Fitting a nanobody to a bacterial MIP18 family-like protein

The target is a bacterial MIP18 family-like domain-containing protein: MCLTRETVIERLKEVYDPELGVNVVDLGLIYRMDIKNGHIFIEMTLTTPGCPLHDTIVNGVKAALSSLPSVESVEVDVVWDPPWTPEKISPEGREWLGF

The starting binder is a 126-residue nanobody: EVQLLESGGGLVQPGGSLRLSCAASGFHFLLLAMSWVRQAPGKGPEWVSGIGALGGKTYYADSVQGRFTISRDNSKNTLYLQMNSLRAEDTAVYYCARIRPGLVKYMRRLSAIDSRGQGTLVTVSS

Backbone model:
């Protein structure tokens, strides 16, 4: 399996916010994804600053991507600008949450 | 940890009004559907009303439709129930409840609740 954007996105869809039950992609938490020579860089956010689930979600992303074949490194940067808003949630995520 | 604290209950005459509040903390209040459930003395619990995440969609039991209004203030993490035209059969302990994600389409079912508060007593009596 080649390391592609699609492969990375599909693996990220396996990482869930444990309270909401929605994966990080459908929540709109992934702002940027760069893949180069087995090195993955993720720029992401969280639904609120100071979220008590911060470490759980960020570490889940790192672990999920690190398990992919051909991955040499995973770097995750948590950013707060632009701020996350509910409009970033996918149609699938909205249906799951009931809005 | 999830915390839900109801207030605003009391004694009121038939035809009167009360507004219940529920202060929520310890979870993503904005993104979770919420409900009110009541339990009259000697009876089983009954779903009363529900509101979707963000507050766009509201739902009511037939017994309260047109008299009760559910709302939420997401900036204050607070759920409300405005109760108008109260009747004796509305006497109950009212509980603020959080709906398990993924079960919102089943919110009328008590089994969809994953957390609730201690309740606030509403007594409607002449």
């Amino acid at each position: 399996m080649c390391l592609t954007r699609e492969t990375v996105i599909e693996r990220l869809k396996e990482v869930y916010d444990p309270e909401l039950g929605v994966n990080v992609v459908d929540l709109g938490l992934i702002y940027r994804m760069d893949i180069k020579n087995g090195h993955i860089f993720i720029e992401m956010t969280l639904t609120t600053p100071g979220c008590p689930l911060h470490d759980t979600i960020v570490n889940g992303v790192k672990a999920a991507l690190s398990s992919l074949p051909s991955v040499e490194s995973v770097e995750v940067d948590v950013v707060w600008d632009p701020p996350w808003t509910p409009e970033k949630i996918s149609p699938e995520g909205r249906e799951w949450l009931g809005f | 940890e999830v915390q839900l604290l109801e207030s605003g209950g009391g004694l009121v005459q038939p035809g009167g009004s009360l507004r219940l509040s529920c202060a929520a903390s310890g979870f993503h209040f904005l993104l979770l559907a919420m409900s009110w459930v009541r339990q009259a003395p000697g009876k089983g619990p009954e779903w009363v009303s529900g509101i979707g995440a963000l507050g766009g969609k509201t739902y009511y039991a037939d017994s309260v439709q047109g008299r009760f209004t559910i709302s939420r203030d997401n900036s204050k993490n607070t759920l409300y129930l405005q109760m108008n035209s109260l009747r004796a059969e509305d006497t109950a302990v009212y509980y603020c409840a959080r709906i398990r994600p993924g079960l919102v389409k089943y919110m009328r079912r008590l089994s969809a609740i994953d957390s609730r508060g201690q309740g606030t007593l509403v007594t409607v009596s002449s």

The site combines the target's acidic Glu19 with nonpolar residues including Leu20, Trp84, Pro86 and Phe99. The nanobody's first binding loop, CDR1, lies against Leu20, Thr47 and Trp84, while CDR2 meets Pro86 and Phe99. In CDR3, Arg98 forms a salt bridge with target Glu19, Pro101 rests on target Leu20, and Gly102 shares a backbone hydrogen bond with target Trp96.

Numbering runs sequentially along each chain, not by an antibody scheme. Every structure and outcome here is a computer prediction, with nothing measured at the bench.

Does L54Y/Y106D impair binding to the target? No, predicted binding improves greatly, and this mutant becomes the working design. Tyr54 keeps leucine's contacts with target Pro86 and Phe99 and adds a hydrogen bond to Glu87, suiting a ring with a polar tip. Binder Ala53 gains a backbone hydrogen bond to target Gly98, and binder Lys105 a salt bridge to target Glu95, although CDR1's His28 loses some contacts. Asp106 has no lasting contact, so tyrosine is the likelier contributor, but neither mutation is tested alone.

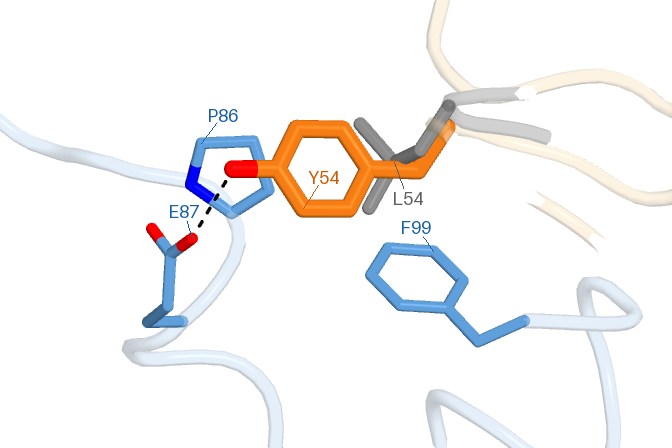
L54Y, with the old side chain in gray, the new one in orange, and target Pro86, Glu87 and Phe99 in blue. Each close-up shows one of several predicted models, with close polar atoms joined by dashes; some don't hold up in repeat predictions, and the text doesn't count them.

Does V104W cost us anything? No, predicted binding holds about level. This CDR3 tryptophan still touches target Gly98, reaches Leu97 and hydrogen-bonds to the backbone of Glu95. The added contacts bring no clear benefit, so Val104 stays.

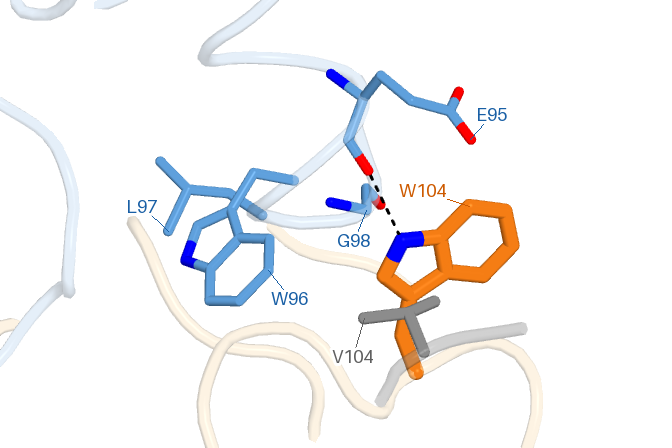
V104W beside target Glu95, Trp96, Leu97 and Gly98.

Would L32F/K57R bind more weakly than the working design, or more strongly? Probably neither: the predictions are roughly equal, and the pair is set aside. In CDR1, Phe32 touches target Glu19 as well as Leu20, while CDR2's position 57 makes no steady contact with either side chain.

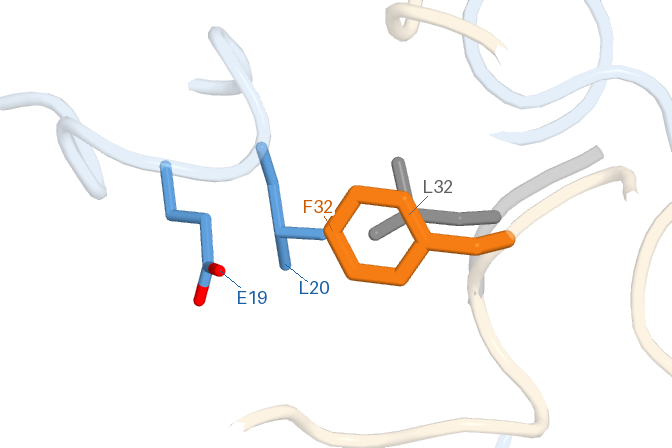
L32F beside target Glu19 and Leu20.

True or false: A53G/Y54L/G55T makes a weaker binder. True, predicted binding falls. Returning to Leu54 gives up the hydrogen bond to target Glu87, and Gly53 only grazes target Leu97, Gly98 and Phe99, which alanine engaged. Thr55 finds no partner. Either loss could explain the decline.

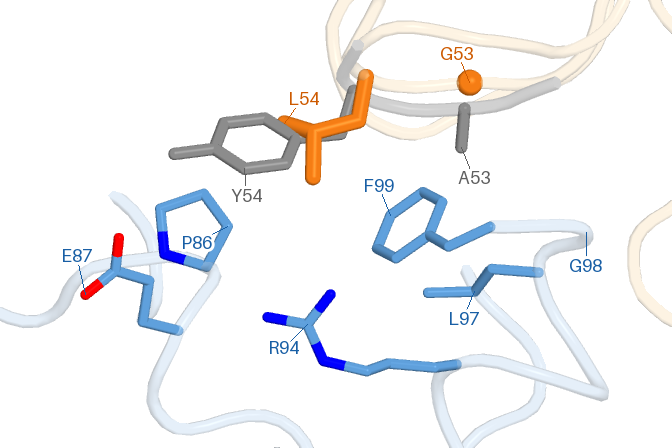
Y54L and A53G near target Pro86, Glu87, Leu97, Gly98 and Phe99.

Does L30A impair binding? Yes, modelled binding is weaker. Shortening this CDR1 leucine removes its contact with target Pro86, and binder Tyr54 also loses hold of target Glu87. In this design, Leu30 may help seat the neighboring loop.

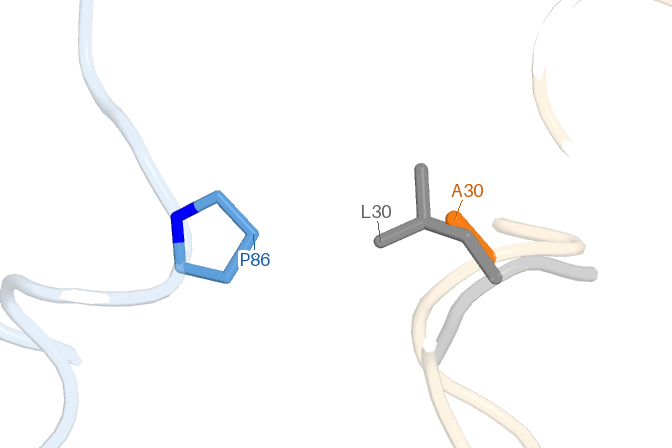
L30A beside target Pro86.

Does A53Y/Y54W cost us anything? Yes, predicted binding drops sharply, and the nanobody can no longer be placed reliably. Ala53 lay close enough to share a backbone hydrogen bond with target Gly98, so a ring there, next to an enlarged residue 54, may simply not fit.

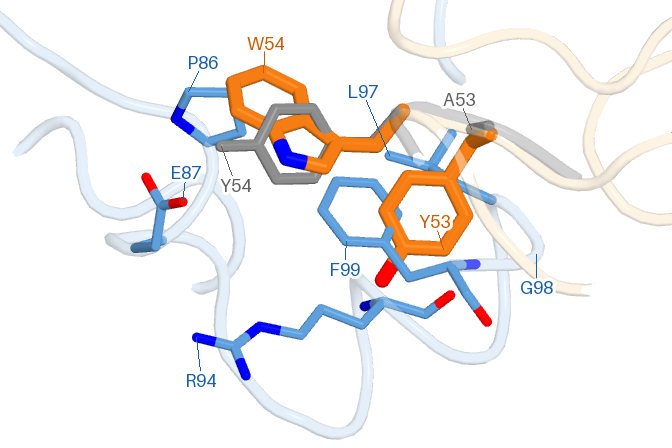
A53Y and Y54W laid onto the working design's pose, near target Pro86, Glu87, Gly98 and Phe99.

Would K57R alone bind more weakly or more strongly? Neither, going by the prediction. The swap preserves the positive charge at a position with no persistent target contact, and Lys57 stays.

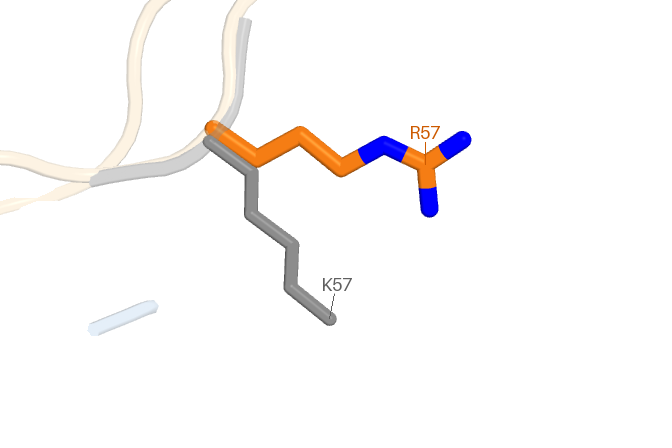
K57R, with no target residue close enough to draw.

True or false: G56M/P101R weakens binding. True, and the predicted loss is large, leaving no dependable pose. Gly56 had no steady contact, but Pro101 nestled against target Leu20 and Trp96. A long, charged arginine seems ill suited to that nonpolar spot, though methionine may share the blame.

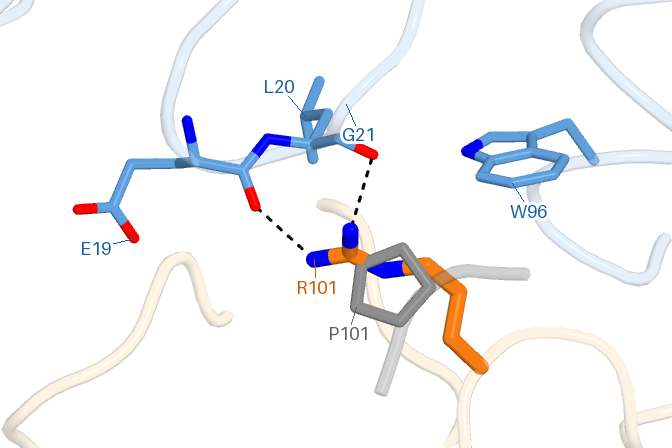
P101R among target Glu19, Leu20, Gly21 and Trp96.

Does L32F alone impair binding? No, it improves predicted binding and joins the working design. The broader ring spans target Leu20 and Glu19, while target Leu97 trades its contact with binder Ala53 for one with Pro101. The extra packing may help, but L32F/K57R shows the same changes without a gain, and the contacts do not explain the difference.

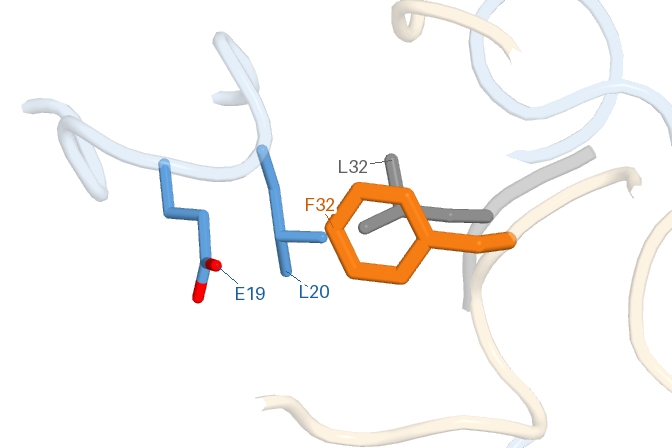
L32F with target Glu19 and Leu20.

Does G26D/H28I cost us anything? Yes, some predicted binding is lost. His28 hydrogen-bonded to target Thr47 and leaned on Trp84, whereas isoleucine, with neither a ring nor a polar group, merely touches Thr47. Asp26 also loses glycine's faint contact with target Glu19, whose like charge may repel it.

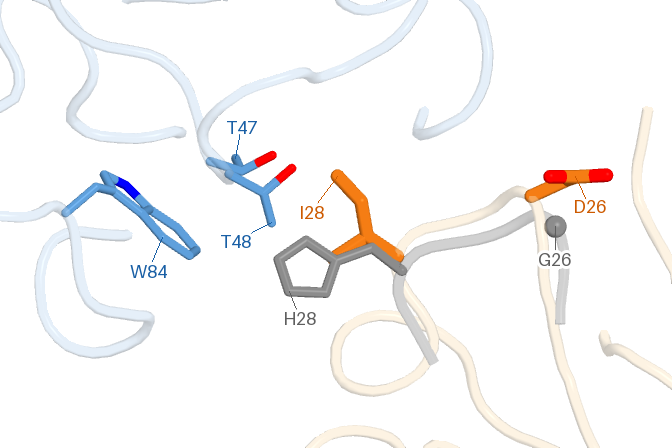
H28I and G26D with target Thr47, Thr48 and Trp84.

Would L31M/P101W bind more weakly or more strongly? Much more weakly, the prediction says, with no settled pose. Leu31 sat among target Leu20, Thr47, Trp84 and Phe99, and Pro101 against target Leu20 and Leu97. Both replacements are hydrophobic, which suggests a problem of size or shape.

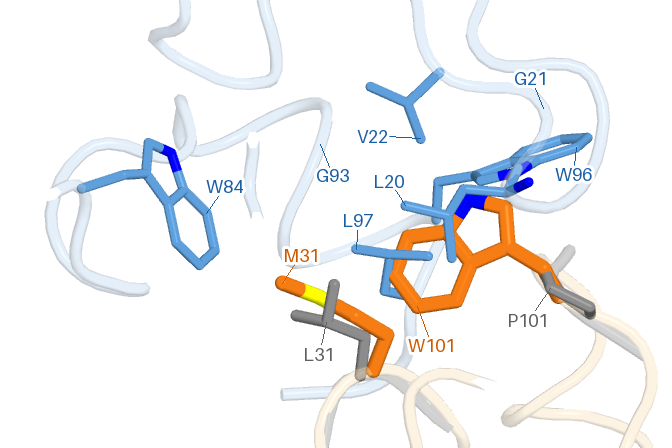
P101W and L31M laid onto the working design's pose, near target Leu20, Trp84, Trp96 and Leu97.

True or false: F27R makes a weaker binder. False, computed binding barely shifts. In CDR1, Phe27 only brushed target Glu19, while arginine forms a salt bridge with it, hydrogen-bonds to target Thr48 and touches Cys51. The cost of pulling charged groups out of water may cancel the benefit. Phe27 stays.

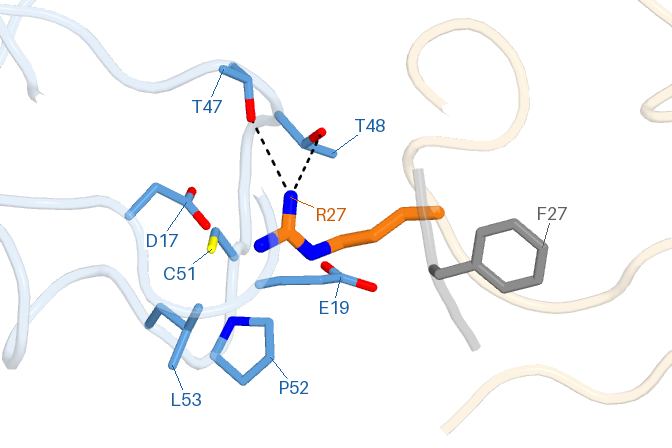
F27R near target Glu19, Thr48 and Cys51.

Does L30I/Y54D impair binding? Yes, predicted binding suffers. Ile30 still meets target Pro86, but Asp54 loses target Pro86 and Glu87, keeping only Phe99. A short acid is probably a poor substitute for a ring beside a glutamate. Binder His28 also loses its hydrogen bond to target Thr47.

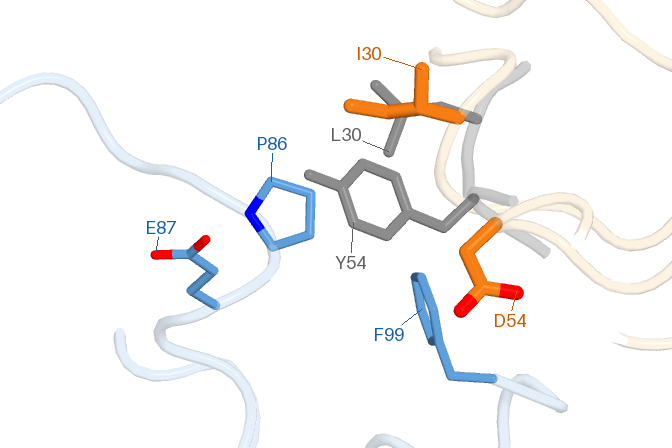
Y54D and L30I near target Pro86, Glu87 and Phe99.

Does G102M cost us anything? Yes, a great deal of predicted binding. Methionine touches target Trp96, but the backbone hydrogen bond to that residue disappears, as does binder Val104's contact with target Gly98. Having no side chain probably lets glycine bring the two backbones together.

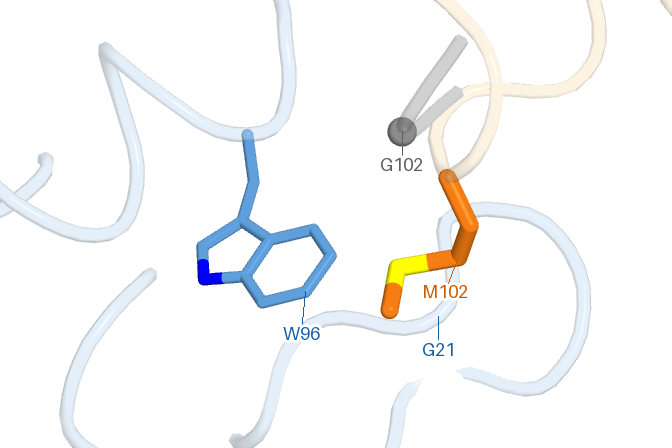
G102M beside target Gly21 and Trp96.

Would L30A/G55D/R109L bind more weakly or more strongly? More strongly, by prediction, and all three mutations enter the working design. None of the new residues makes steady contact with the target. Binder Leu31 picks up target Pro86 as position 30 releases it, and lets go of target Thr47, while binder His28 moves its hydrogen bond from Thr47 to Thr48. These shifts do not clearly explain the gain. Since L30A alone hurt an earlier design, its effect may depend on its surroundings or be outweighed here.

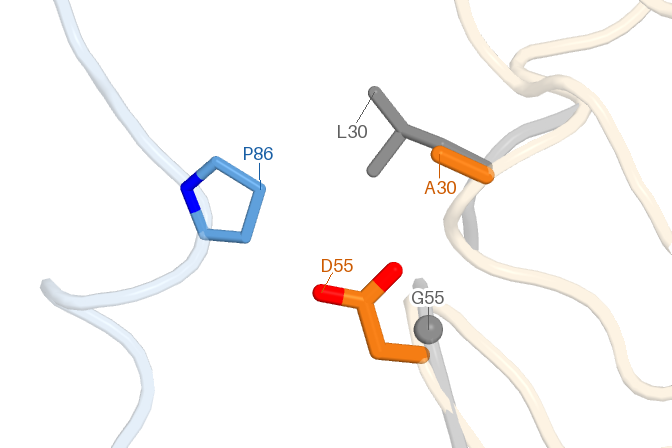
L30A and G55D with target Pro86.

True or false: F27Y/P101I/G102W weakens binding. True, the modelled loss is severe, and no reliable pose emerges. Phe27 hardly engaged the target, so suspicion falls on CDR3, where bulkier residues replace the proline against target Leu20 and the glycine bonded to target Trp96.

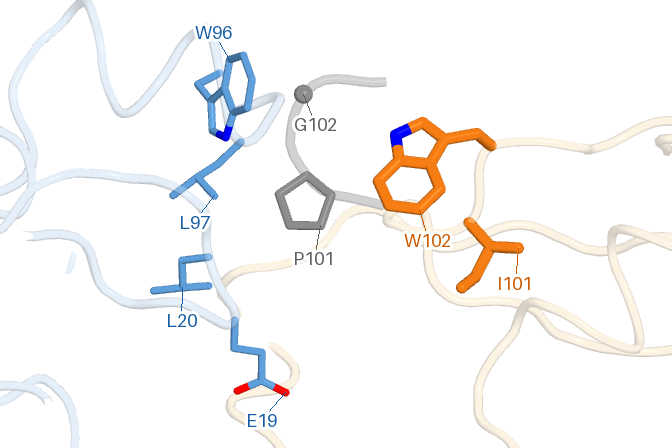
P101I and G102W laid onto the working design's pose, near target Glu19, Leu20, Trp96 and Leu97.

Does G52T/P101I impair binding? Yes, predicted binding is far worse, and the placement is uncertain. Isoleucine is nonpolar but lacks the proline ring that may shape CDR3 against target Leu20 and Leu97. Threonine could also crowd CDR2 where Gly52 skimmed target Gly98.

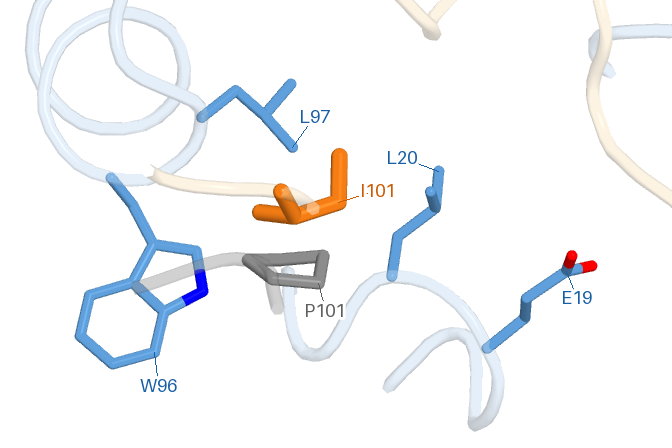
P101I among target Glu19, Leu20, Trp96 and Leu97.

Does R98A/G102T cost us anything? Yes, predicted binding falls steeply, with no trustworthy pose. Alanine cannot replace Arg98's salt bridge to target Glu19, and threonine may obstruct the backbone's approach to target Trp96. This mutant cannot separate the two effects.

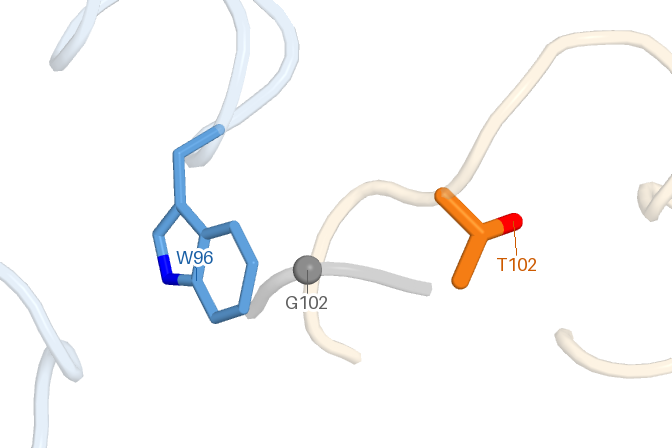
G102T laid onto the working design's pose, beside target Trp96.

The best design carries L30A/L32F/L54Y/G55D/Y106D/R109L, has a confidently modelled interface, and is predicted to bind far better than the start: EVQLLESGGGLVQPGGSLRLSCAASGFHFALFAMSWVRQAPGKGPEWVSGIGAYDGKTYYADSVQGRFTISRDNSKNTLYLQMNSLRAEDTAVYYCARIRPGLVKDMRLLSAIDSRGQGTLVTVSS

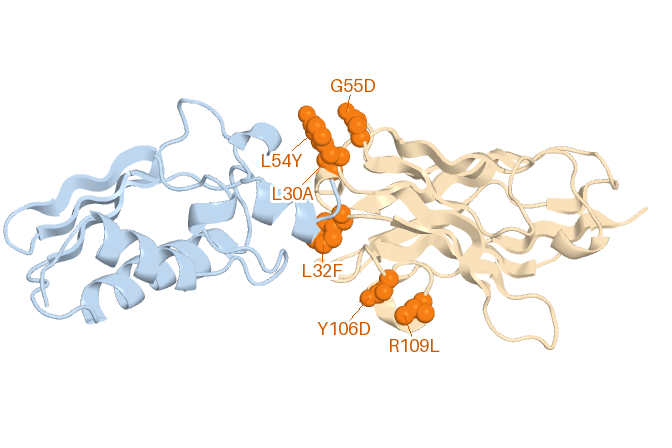
The final complex, with the target in pale blue, the binder in pale orange, and side chains that differ from the start as orange spheres.

For this target, the predictions favor nonpolar packing supported by a few polar contacts. Binder Leu31 covers target Leu20, Trp84, Pro86 and Phe99, and phenylalanine at binder position 32 spans target Glu19 and Leu20. Position 54 does best with tyrosine, which both packs and hydrogen-bonds to target Glu87, and binder His28 plays a similar double role at target Trp84 and Thr48. The binder's positive Arg98 and Lys105 pair with target Glu19 and Glu95.

Where the chains come close, the predictions favor compact binder residues: Ala53 and Gly102 for backbone hydrogen bonds, and Pro101 against target Leu20 and Leu97. Every mutant that enlarges one of these fares far worse, though only Gly102 is changed alone. Bulk at those positions and an acid at 54 look best avoided, while extra contacts from binder positions 27 and 104 bring no clear predicted gain.